Client: The target is an NADPH-dependent reductive aminase-like C-terminal domain-containing protein from Actinomycetes, possibly just one domain of it: MMWSILNAWLQGTALLRTAGVDAATYAPFAQQIATVVAEWLPGHAEQVDSGSFRAEVSALETDARAMAHLIEESEAAGVNAELPKLFKAMADRSIAAGHGGEQYPVLIEEFGKPGDA

The starting binder is a nanobody: EVQLVESGGGVVQPGGSLRLSCAASGFTISEALMYWYRQAAGIERELIASISAPGTIDYVDSVKGRFTISRDNSENTMYLQMNSLRAEDTGLYYCAKLEEMTYDFFYGRITLPLVWGQGTLVTVSS

Folding the sequences together gives this model.
């Protein structure tokens, strides 16, 4: 969990610097975002345990479109996009399996597979 | 009410210098992320320099070594010292202030809303 949070913050920092936003300005804002997302974890854990992934915050296909926009913006700015491309590849496989209308924790099923993509 | 007023534009010869000013009101300039942009005719506005609240300064490569951003906190004013001016520097120069960033959890996007001044014209011609 630690390295995933740090990597996401570093990628966002690299992108925002191309718009003149320094790391000291972004860091407290990123903390607020991370705090909101952390509050979703108990509800997401219940979905993983029950196997019922009703979309309550956002559907997976909406998340995948957001990932595509982040990839496009990163590449246009000359920023490495390996991280959002990894997320999108997992989301795309899950959507192709019919889970596009479900909430993000349905991706737990991708972590049960060999990483052959 | 946040307001930004640019001044100091004019006509100069190539190789000349100008100093632009951005007088701020309605906020404390040392607490904001501030920018200089320029816009040549028929082109989108281009970020050229920024100064953050703690004083971190950045420039685009095309102006590095020629332009210097600074601020005077007692006058609540930001400056752009422009040296070694070239014809390609001709355009409208805007200062801008970053408003509060917002995050859209539906689209996963950060929005960087800017407040703009009215612009001051810089013309570099022989």

Where does it sit?

Consultant: On a mostly helical site, including the target's hydrophobic F29, I33, V36 and W40 and its loop of G20, V21 and D22. Numbering is sequential along each chain, not by an antibody scheme. Every structure and binding outcome here is computed, not measured.

Client: How would you classify swapping the binder's Y to K at position 103 and L to Y at position 112?

Consultant: As strongly detrimental to predicted affinity, compared with the start. In the binder's CDR3 loop, Y103 rests on target F29 and I33, and L112 on target L16 and V21. The variant has no reliable placement. Either added charge or added bulk could disrupt these hydrophobic contacts.

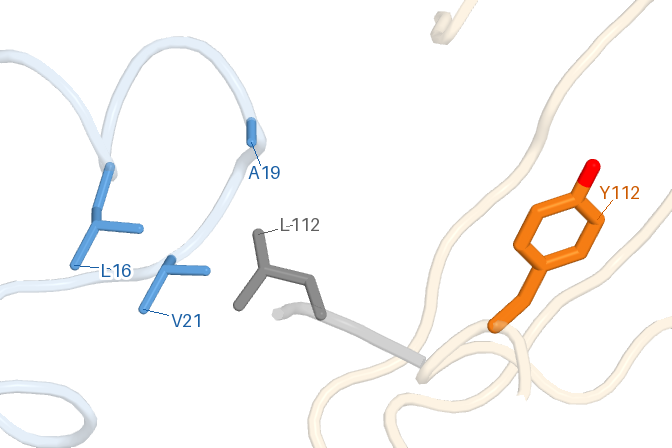
L to Y at position 112, overlaid on the earlier pose, with the old side chain gray, the new orange, and target L16, A19 and V21 blue. Each close-up shows one of several predicted models, with close polar atoms joined by dashes; the discussion ignores those that don't recur across predictions.

Client: What's the outcome of F to D at position 106 with Y to T at position 107?

Consultant: A predicted improvement, making this the best design so far. In CDR3, F106 lies against target T62, whereas D106 only grazes that area. Either residue at 107 just brushes target A66. Binder R109 gains a hydrogen bond to target H69, which may help, but neither swap can take the credit alone.

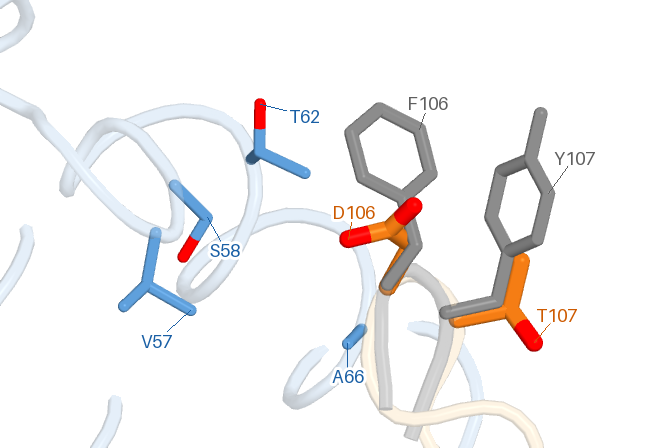
F to D at position 106 and Y to T at position 107, with target T62 and A66.

Client: How do L to D at position 33 and D to L at position 106 affect the favourability of binding?

Consultant: It is predicted to go down. In CDR1, L33 rests on target V21; D33 instead hydrogen-bonds to target T25 and approaches the negative target D22. Binder Y35 shifts its backbone bond from target A19 to G20. Position 106 stays peripheral, so charge repulsion is a plausible, unisolated cause.

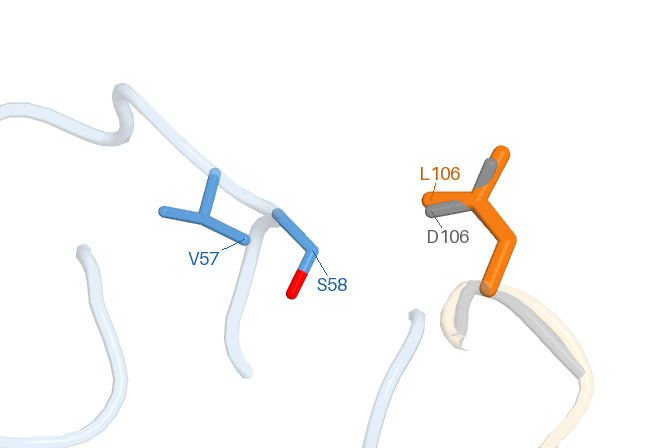
D to L at position 106, with target V57 and S58.

Client: Would M to I at position 101 hurt the binder's grip?

Consultant: Yes, it is expected to weaken binding. M101 in CDR3 contacts target T25 and F29, while isoleucine keeps only F29, probably for lack of reach.

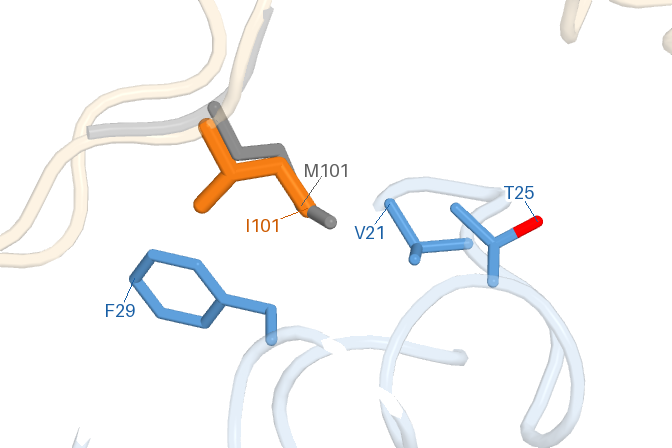
M to I at position 101, with target V21, T25 and F29.

Client: Is M to Y at position 101 enhancing, neutral or detrimental?

Consultant: Strongly detrimental in the prediction. Methionine's fit against target T25 and F29 gives way to an uncertain pose. A rigid ring may not fit where a flexible chain does.

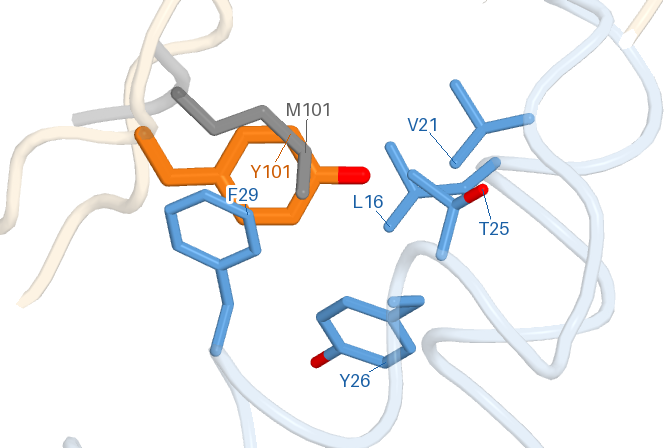
M to Y at position 101, with target T25, Y26 and F29.

Client: What comes of Y to V at position 103?

Consultant: A large reduction in predicted binding, with no dependable pose. Valine is hydrophobic, but probably too small to cover target F29 and I33 as the ring does.

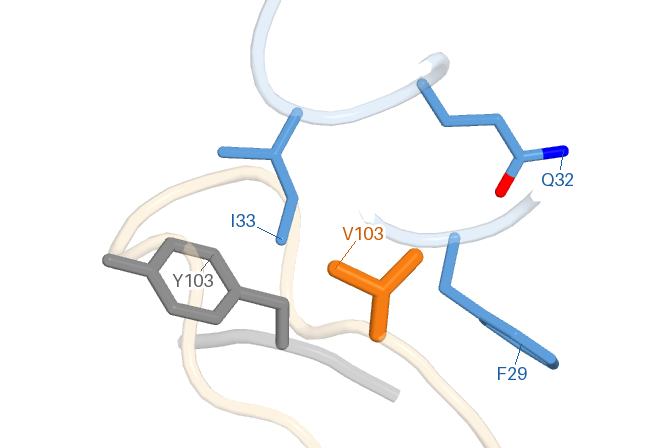
Y to V at position 103, with target F29, Q32 and I33.

Client: How does binding respond to L to V at position 33 with F to M at position 105?

Consultant: Its computed favourability drops sharply. Binder L33 meets target V21, and F105 in CDR3 covers target I33, V36 and W40. The variant cannot be placed reliably; shortening one side chain or removing the other's ring could be responsible.

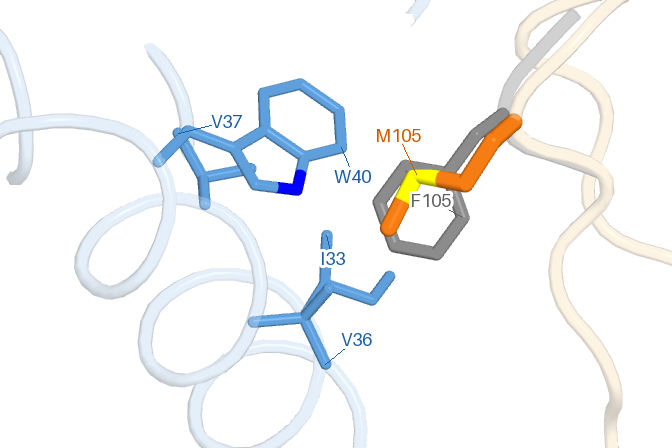
F to M at position 105, with target I33, V36, V37 and W40.

Client: Would I to H at position 110 loosen the grip?

Consultant: Yes, predicted binding weakens greatly, leaving the pose uncertain. I110 in CDR3 sits against target Y26 and F29, an aromatic patch that probably suits polar histidine poorly.

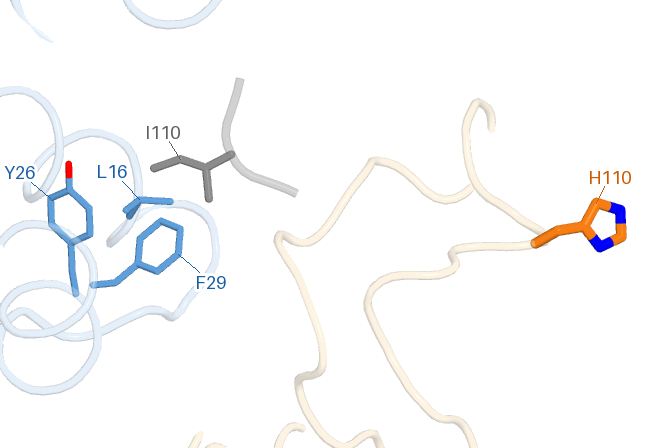
I to H at position 110, overlaid on the earlier pose, with target L16, Y26 and F29.

Client: How would you classify P to A at position 54?

Consultant: As strongly enhancing for predicted affinity, so it joins the best design so far. Both residues, in CDR2, only skim target D22 and A24, so their own contacts don't explain it. Binder S52 now nestles against D22; perhaps removing proline's backbone constraint lets the loop settle.

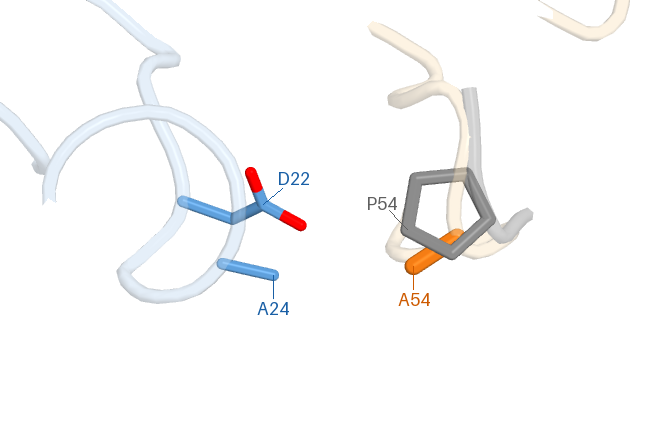
P to A at position 54, with target D22 and A24.

Client: With A54 in place, what's the outcome of M to Y at position 101?

Consultant: Again a large predicted reduction. No reliable pose replaces methionine's contacts with target T25 and F29, suggesting the ring fits poorly in both backgrounds.

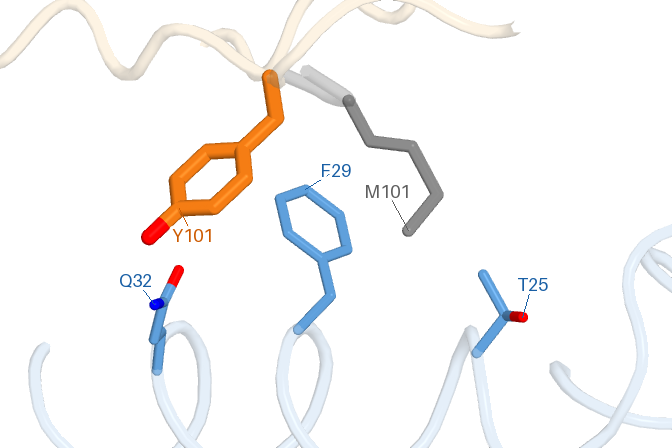
M to Y at position 101, overlaid on the earlier pose, with target T25, F29 and Q32.

Client: How does S to Q at position 52 affect favourability?

Consultant: It falls steeply in the prediction, and the placement becomes uncertain. Binder S52 hydrogen-bonds to target D22 at close quarters. Glutamine can also donate a hydrogen bond, but is probably too long.

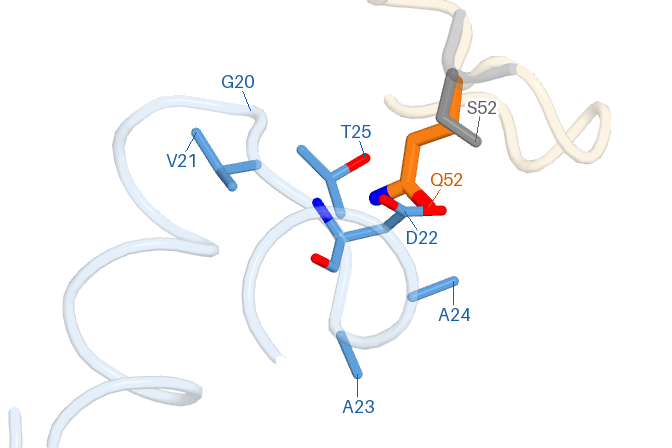
S to Q at position 52, overlaid on the earlier pose, with target G20 through T25.

Client: Would S to Y at position 52 hurt the grip?

Consultant: Yes, modelled binding is far weaker. Tyrosine lies across target G20, V21 and D22 without serine's hydrogen bond. Binder T56 loses its bond to D22 too, while binder Y35 loses its bond to target A19 and framework L47 its packing there. Bulk seems to displace the neighbours.

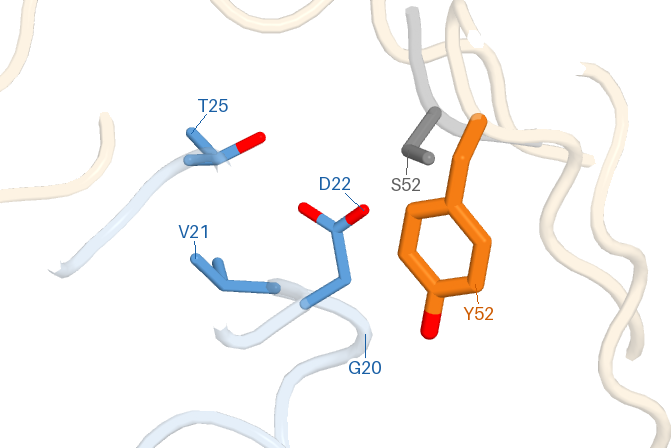
S to Y at position 52, with target G20, V21 and D22.

Client: Is G to Q at position 108 enhancing, neutral or detrimental?

Consultant: Detrimental to predicted affinity. This CDR3 glycine hardly reaches target A66, whereas glutamine rests on it, and binder I110 gains contact with target L16. Those contacts don't explain the loss; the loop may need glycine's flexibility.

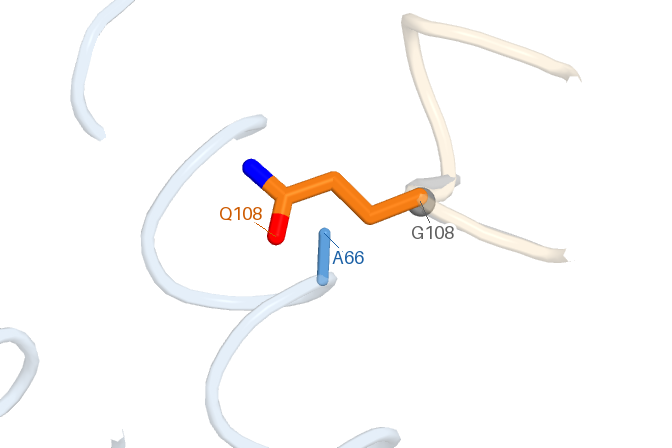
G to Q at position 108, with target A66.

Client: What's the binding outcome of D to Y at position 58?

Consultant: A predicted improvement, carried into the best design so far. In CDR2, D58 leans on target R17; tyrosine instead hydrogen-bonds to the backbone of target T18 and covers G20. Binder S50 also gains packing and a backbone bond at target G20. Glycine leaves its backbone exposed, which probably suits a flat ring.

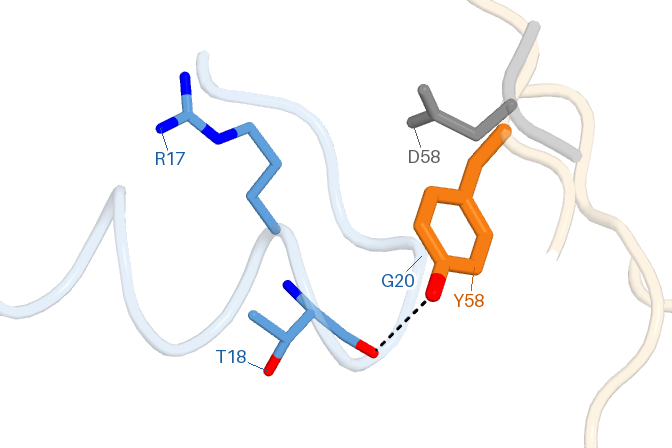
D to Y at position 58, with target R17, T18 and G20.

Client: How is favourability affected by S to Y at position 50?

Consultant: It is computed to drop sharply. Tyrosine keeps this CDR2 serine's bond to target G20 and adds one to the backbone of target R17, with further gains nearby. However, packing is lost between binder Y35, L47 and S52 and target G20, A19 and D22, respectively. That disruption may outweigh the additions.

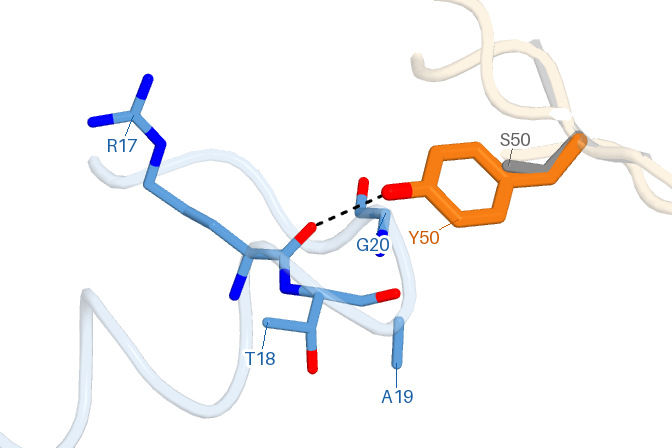
S to Y at position 50, with the old binder overlaid on the new pose beside target R17 through G20.

Client: Would Y to P at position 35 with Y to F at position 58 hurt the grip?

Consultant: No, binding is expected to hold about steady, and the best design so far stays unchanged. Proline gives up Y35's contacts with target A19 and G20. Binder F58 still covers G20 without bonding to target T18, and binder S50 loses its packing. The contacts don't explain this tolerance, and the swaps could offset each other.

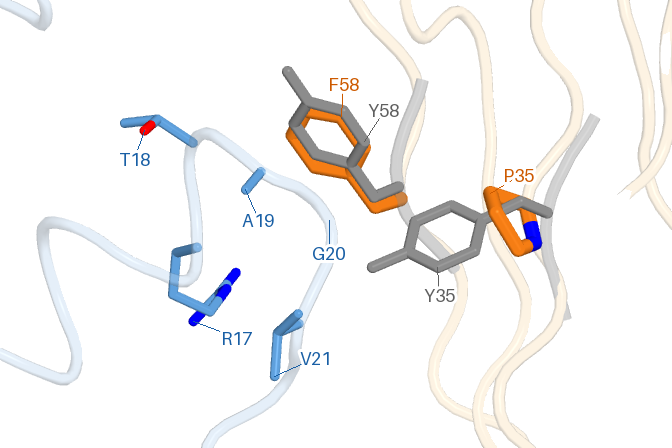
Y to P at position 35 and Y to F at position 58, with target R17 through V21.

Client: How would you classify D to F at position 106?

Consultant: As neutral for predicted affinity, so D106 stays. Phenylalanine settles against target S58, which aspartate only grazes. This hints that the earlier paired gain owed more to T107, though the background differs.

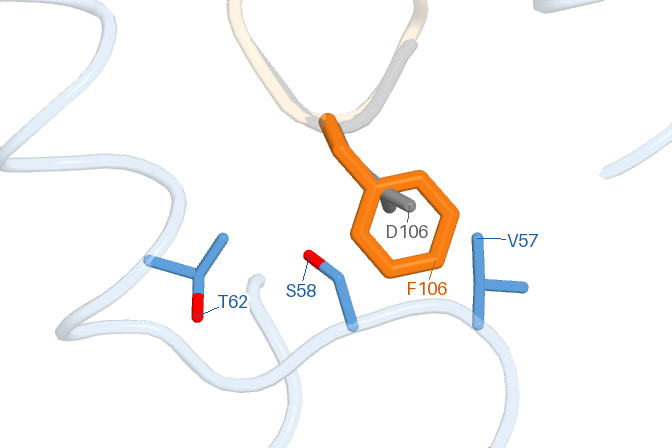
D to F at position 106, with target V57, S58 and T62.

Client: What's the outcome of S to R at position 50 with F to I at position 105?

Consultant: A large predicted reduction, without a trustworthy pose. Arginine may crowd target G20, where serine bonds, or isoleucine may fail to span target I33, V36 and W40. Their effects cannot be separated.

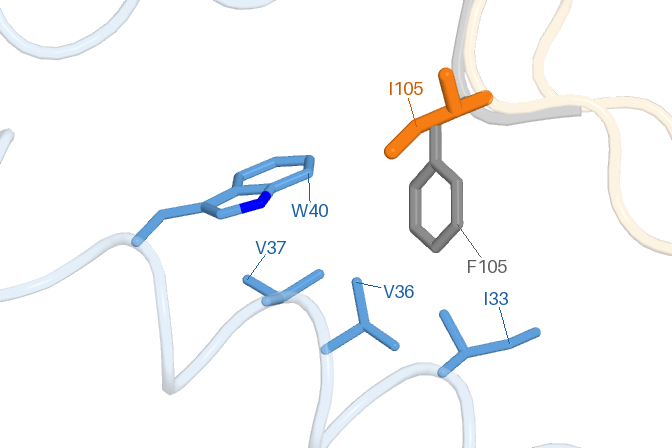
F to I at position 105, with target I33, V36, V37 and W40.

Client: Which design is best overall?

Consultant: The one combining P to A at position 54, D to Y at position 58, F to D at position 106 and Y to T at position 107. Its interface is confidently modelled, and its predicted binding is far better than the start's: EVQLVESGGGVVQPGGSLRLSCAASGFTISEALMYWYRQAAGIERELIASISAAGTIYYVDSVKGRFTISRDNSENTMYLQMNSLRAEDTGLYYCAKLEEMTYDFDTGRITLPLVWGQGTLVTVSS

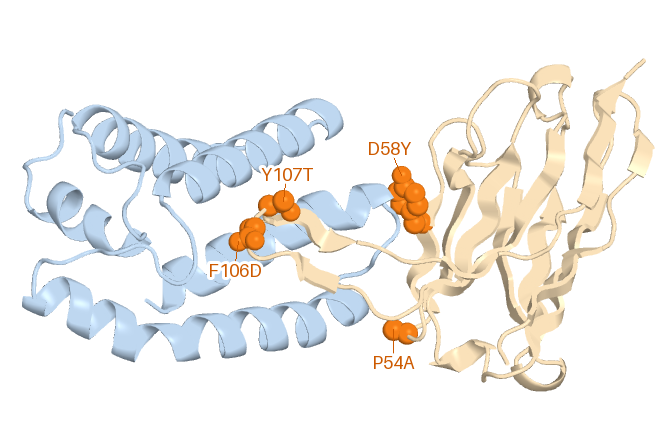
The final complex, target pale blue and binder pale orange, with side chains changed from the start as orange spheres.

Client: What does this target want from a binder?

Consultant: The predictions favor hydrophobic CDR3 side chains against the target's helices: flexible M101, aromatic Y103 and nonpolar I110. Binder F105, L112 and L33 also look worth keeping, though their evidence comes from paired swaps. Binder R109 adds a bond to target H69, while position 106 accepts aspartate or phenylalanine.

Around the target's G20 to D22 loop, they favor small hydrogen-bonding binder residues, S50, S52 and T56, with alanine at 54 and an aromatic ring at 58. They argue against bulk at binder positions 50 and 52, isoleucine or tyrosine at 101, glutamine at 108, and possibly negative charge near target D22.